# Side-chain replacements in a nanobody against a helix-turn-helix protein

The target was a helix-turn-helix domain-containing protein from Actinomycetes.

Target sequence: MDELVALYGAGLSIAEVSRKFGIYTRTAAAHLVRRSVSLRQRGLALADTPEAVRLYVSGLTLVEVGLRFGVSQQAVRRAVAAAGVEIRPRGRRAKERLT

Starting nanobody, numbered sequentially along the chain: EVQLVESGGGLVQPGGSLRLSCAASGFTVSKYLMSWVRQAPGKGLEWVSYILAVGNYTNYADSVKGRFTISRDNSKNTLYLQMNSLRAEDTASYYCARGYGGYLGASVWGQGTLVTVSS

All structures and effects described here came from computation, and none was measured by experiment.

## Y57→L

Replacing Y57 in the binder's CDR2 with leucine made predicted affinity fall sharply. The tyrosine had rested against P50, in a helix of the target, and with leucine the complex could no longer be modelled reliably. An aromatic face fits well over a proline ring, and a shorter, branched side chain probably could not supply that surface. The starting design remained the parent sequence.

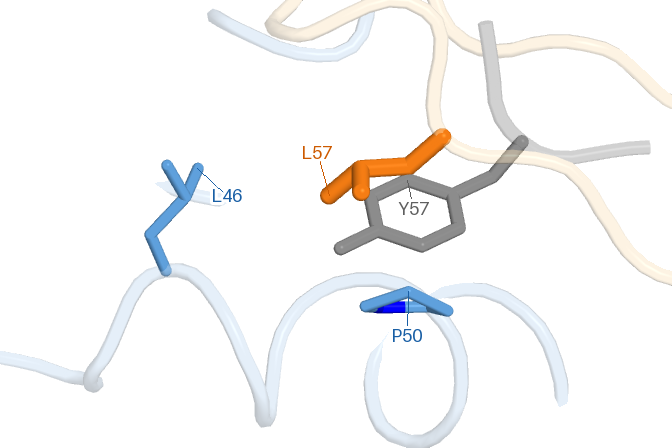
Binder Y57→L near target L46 and P50, with the old side chain in gray, the new one in orange and target residues in blue. Throughout, dashed lines are the polar contacts of just the one model drawn; the text follows the consensus of the predictions, so the two can differ.

## V54→G, L104→G and S107→G

Computed binding went far down when V54 in CDR2 and L104 and S107 in CDR3 all became glycine. In the parent sequence, V54 had touched target A83, L104 had lain against target V57, R88 and A94, and S107 had hydrogen-bonded to target E86. The variant lost all three side chains and had no dependable binding geometry, so the damage could not be assigned to any one replacement. It was dropped.

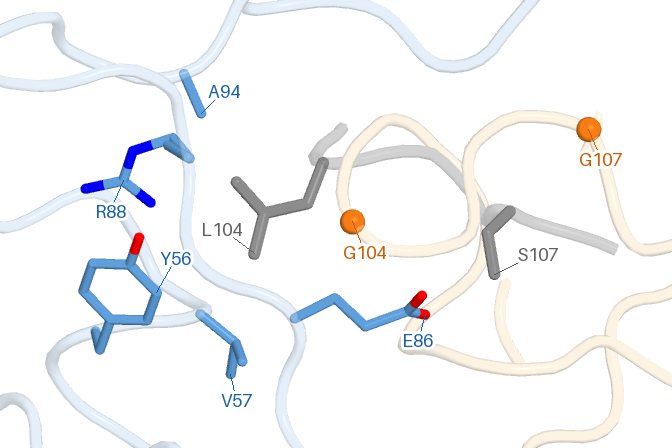
Binder L104→G and S107→G, laid onto the earlier design's pose, with target Y56, V57, E86, R88 and A94.

## T58→A

The CDR2 replacement T58→A left predicted affinity about where it was. Neither threonine nor alanine made a lasting contact with the target. Elsewhere, binder Y50 gained a contact with target V53, while binder Y103 lost its hydrogen bond to the backbone of target V57. Position 58 seemed to contribute little directly, and the parent sequence kept its threonine.

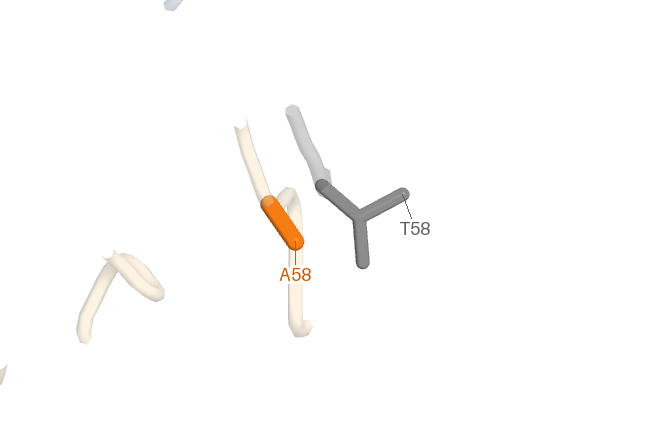
Binder T58→A, with no target residue close enough to be drawn.

## G99→D

With aspartate in place of G99 in CDR3, computed binding dropped steeply. The glycine had only grazed target E86, the partner of binder R98 in a salt bridge, and the variant could not be placed on the target with confidence. Aspartate would bring a second negative charge close to that glutamate, as well as bulk where there had been no side chain. Either could have disturbed the site, and the replacement was rejected.

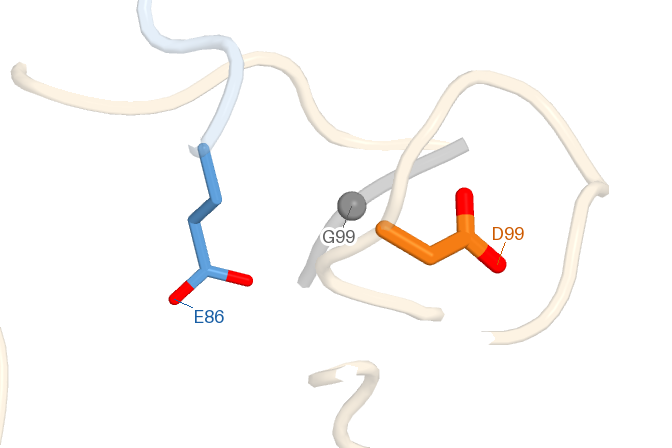
Binder G99→D beside target E86.

## K31→R

Exchanging K31 in CDR1 for arginine made no appreciable difference to predicted affinity. Both side chains are long and positively charged, and both residues merely brushed target G84. Arginine evidently found no new partner at this edge of the interface, and lysine was retained.

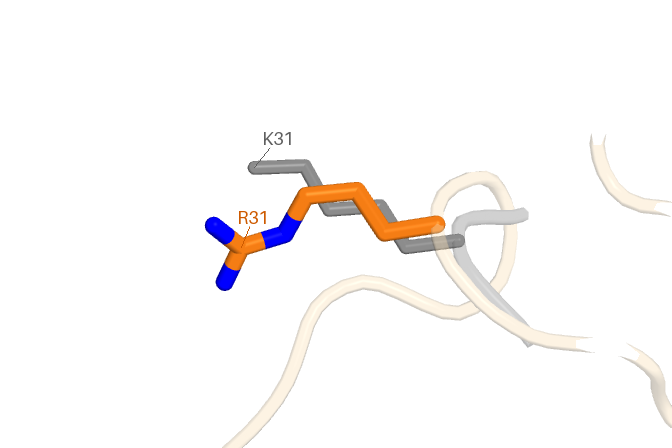
Binder K31→R, with no target residue near enough to appear.

## L33→W, Y50→F and G101→T

A variant combining L33→W in CDR1, Y50→F in CDR2 and G101→T in CDR3 suffered a large fall in predicted affinity. L33 had sat against target V85 and shared a main-chain hydrogen bond with target G84. Y50 had been in only marginal contact with target V53, R54 and V57, and G101 had made no consistent contact. No trustworthy complex emerged for the variant. Tryptophan may have been too bulky so near the paired backbones, but the other two replacements could also have been responsible. None was kept.

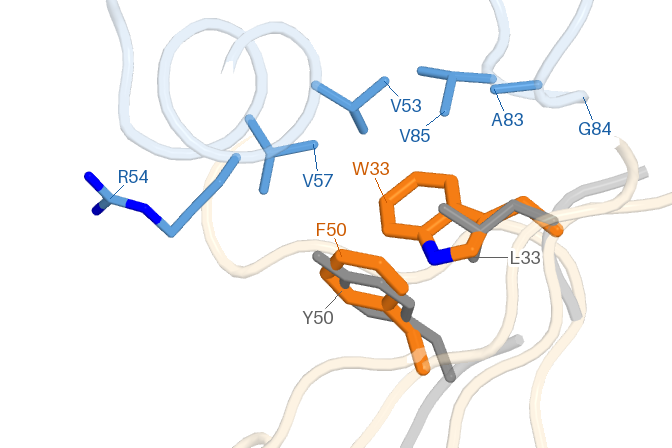
Binder L33→W and Y50→F with target V53, R54, V57, A83, G84 and V85.

## V54→W, R98→H and Y103→S

Together, V54→W, R98→H and Y103→S sent computed binding down heavily, and the variant was discarded. In the parent sequence, V54 had met target A83 and R98 had formed the salt bridge with target E86. Y103 had hydrogen-bonded to the backbone of target V57, S58 and G59 and leaned on target S58, A94 and E96.

The variant's position on the target was too uncertain to read new contacts from it. Histidine is shorter than arginine and mostly uncharged at neutral pH, so losing the salt bridge was a plausible cause, although this combination did not isolate it.

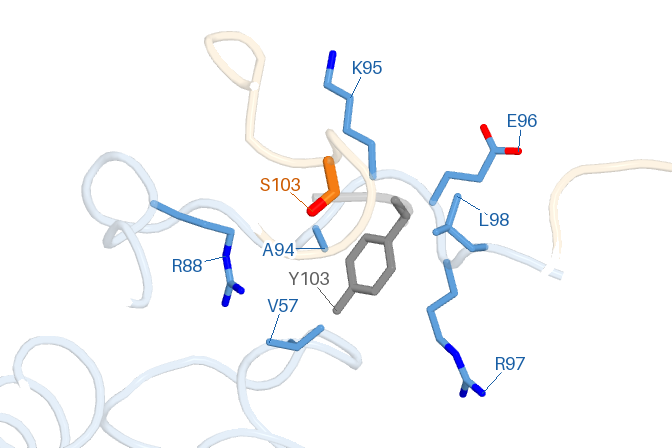
Binder Y103→S with target V57, R88, A94, K95, E96, R97 and L98.

## V54→I

Predicted affinity rose when binder V54 became isoleucine. Valine had contacted only target A83, whereas isoleucine kept that contact and also reached target T49. It has the same branch at the beta carbon and one more carbon, which probably let it cover more of this largely nonpolar patch while sitting much as valine had.

The gain came even though binder Y103 lost its hydrogen bond to the backbone of target V57 and its contact with target S58. This variant became the parent sequence.

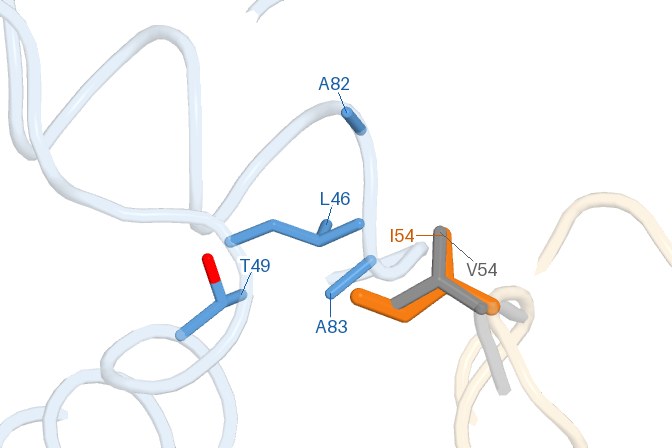
Binder V54→I among target L46, T49, A82 and A83.

## Y57→F

Computed binding held roughly level with phenylalanine in place of binder Y57. The new ring lay against target P50 as the old one had, while the nanobody shifted somewhat and its L52 picked up a contact with target A83. Set beside the leucine variant, this suggested that the aromatic ring mattered and the hydroxyl was dispensable. With no clear gain, the parent sequence stayed as it was.

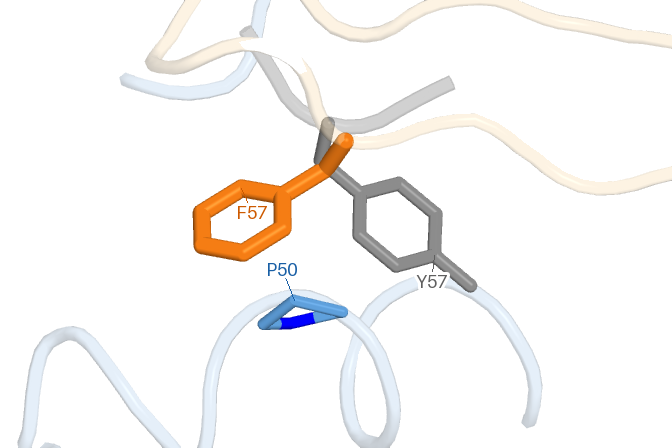
Binder Y57→F next to target P50.

## S107→D

Putting aspartate at binder position 107 lowered predicted affinity greatly. The serine had hydrogen-bonded to target E86, and without it the nanobody took up no well-defined position. A hydroxyl can donate a hydrogen bond to glutamate, whereas a charged aspartate cannot and would repel it. As with G99→D, an acid near E86 appeared to be poorly tolerated, so serine stayed.

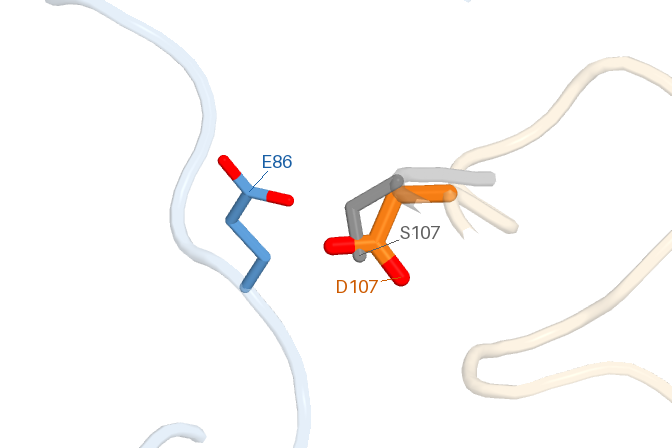
Binder S107→D with target E86.

## N56→G, Y57→F and L104→G

Computed binding went up with N56→G and Y57→F in CDR2 and L104→G in CDR3. Position 56 had no regular contact with the target before or after, and F57 took over the tyrosine's place on target P50. G104 gave up the leucine's contacts with target V57, R88 and A94. Binder L52 gained target A83, while binder I54 lost target T49.

These contacts did not explain the improvement. Y57→F alone had been neutral, which pointed to one or both glycines, or to the combination, perhaps through a change in loop conformation. The L104 side chain was at least dispensable in this setting. All three replacements were carried forward in the new parent sequence.

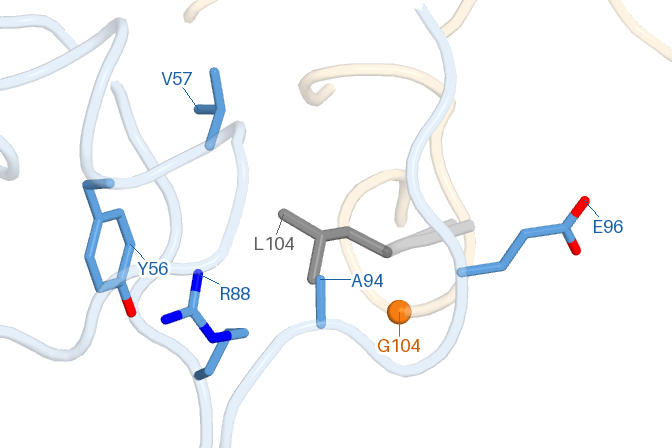
Binder L104→G with target Y56, V57, R88, A94 and E96.

## I54→W

Tryptophan at binder position 54 brought predicted affinity down. In the parent sequence isoleucine had touched target A83, while tryptophan spread over target L46, T49 and A83 and hydrogen-bonded to the backbone of target A82. The extra contacts therefore did not mean a better fit. The large, rigid ring may have been accommodated at some cost to the neighbouring interface, and isoleucine was kept.

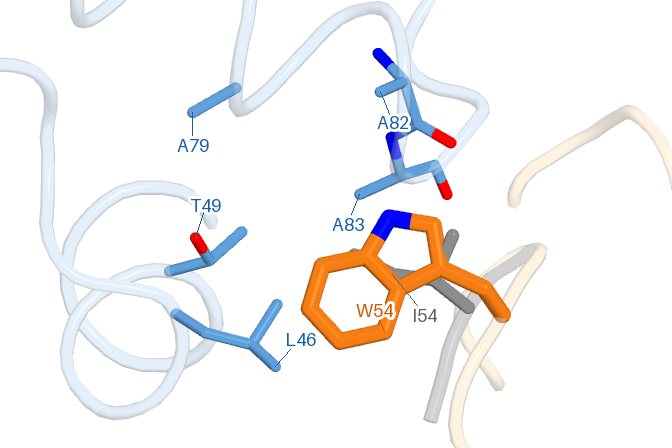
Binder I54→W among target L46, T49, A79, A82 and A83.

## L33→E

The replacement L33→E caused a steep fall in computed binding. Leucine had provided a nonpolar surface for target V85 alongside the main-chain hydrogen bond to target G84, and the glutamate variant yielded no credible docked structure. Burying a carboxylate against valine would strip it of water without offering a polar partner, which was the likely problem. The variant was set aside.

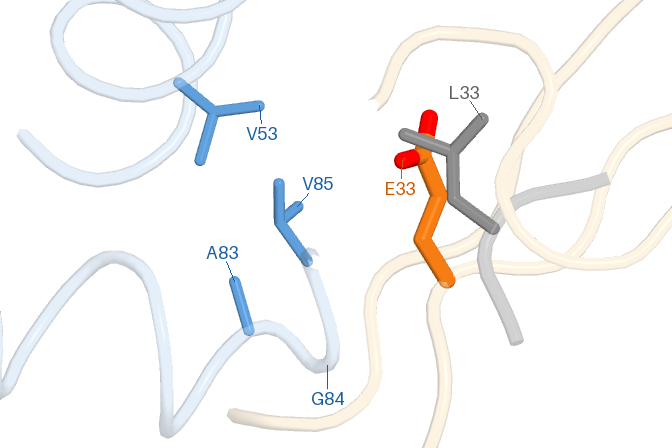
Binder L33→E with target V53, A83, G84 and V85.

## Y103→G

Predicted affinity rose when Y103 in CDR3 was cut back to glycine. By this stage the tyrosine had been lying against target K95 and E96, near the end of the chain, with a main-chain hydrogen bond to E96. Glycine made no persistent contact, so the gain was not explained by anything it touched.

The tyrosine's partners had changed from one design to another, hinting that it had never been a firm anchor. Removing it may have let the rest of the nanobody settle better. This variant became the parent sequence.

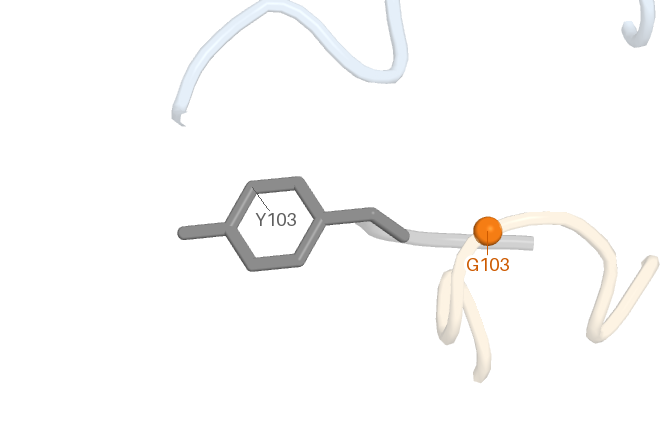
Binder Y103→G, with the old binder laid onto the new pose and no target residue close enough to be drawn.

## I54→L

Changing binder I54 to its isomer leucine drove computed binding far down. In the parent sequence, isoleucine had nestled against target A82 and A83. Leucine only skimmed A82, and binder F57 lost the contact it had by then acquired with target L46.

Because the two side chains are the same size, shape was the likely cause. Valine and isoleucine branch next to the backbone, while leucine branches one carbon farther out and apparently could not fill the same space. The replacement was not adopted.

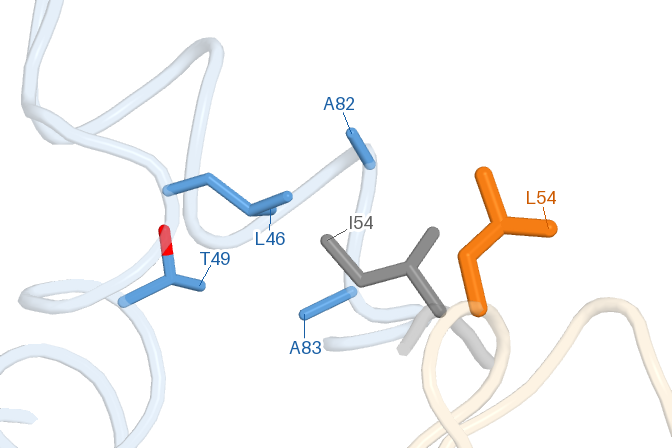
Binder I54→L with target L46, T49, A82 and A83.

## L33→F

With phenylalanine replacing binder L33, predicted affinity fell. The new residue preserved the main-chain hydrogen bond to target G84 and the contact with target V85, and added contacts with target V53, V57 and G84. Binder Y50, however, lost its own contact with target V53. The ring seemed to compete for space that a neighbour already used well, and leucine remained.

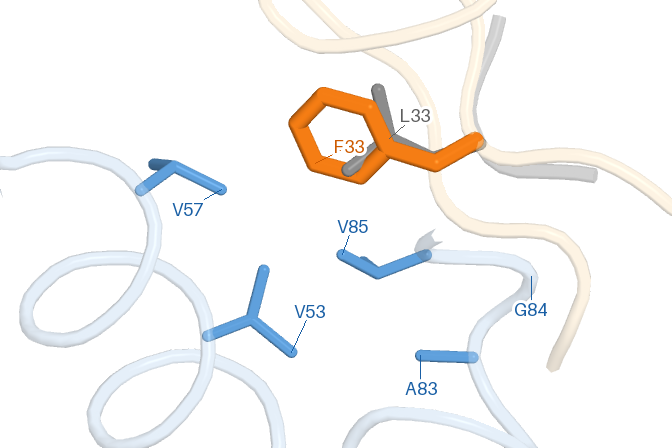
Binder L33→F among target V53, V57, A83, G84 and V85.

## The final design

The best design was the parent sequence reached with Y103→G, which also carried V54→I, N56→G, Y57→F and L104→G. Its computed binding was far above that of the starting nanobody, although confidence in the predicted interface was only moderate.

Final sequence: EVQLVESGGGLVQPGGSLRLSCAASGFTVSKYLMSWVRQAPGKGLEWVSYILAIGGFTNYADSVKGRFTISRDNSKNTLYLQMNSLRAEDTASYYCARGYGGGGGASVWGQGTLVTVSS

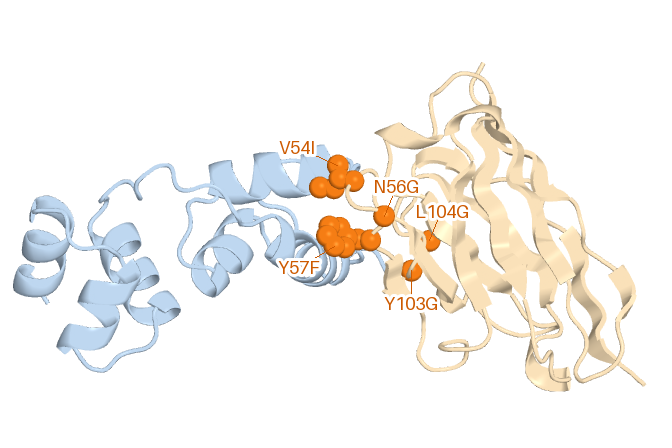
The whole final complex, with the target in pale blue, the binder in pale orange and side chains that differ from the start as orange spheres.

## What this target wants from a binder

The predictions favored a closely fitted nonpolar surface against the target's helices. Binder position 57 did best with an aromatic ring over target P50, and the final phenylalanine also reached target L46. Position 54 preferred a beta-branched side chain against target A82 and A83, with isoleucine ahead of valine. Binder Y50 and L52 met target V53, and binder Y100 met target V57, although none of these three was tested alone.

Along the end of a target helix and the following loop, the models kept main-chain hydrogen bonds from binder A53 to target A83 and from binder L33 to target G84. Leucine was the best residue tried at position 33, against target V85. Target E86 was held by a salt bridge from binder R98, a hydrogen bond from S107 and contact with Y32, so a positive charge and a hydrogen-bond donor looked well suited there. Binder positions 103 and 104 needed no side chain in the final design.

The predictions argued against acids near target E86 or at binder position 33, against leucine at binder positions 54 and 57, and against large rings at 33 and 54, even where those rings touched more of the target.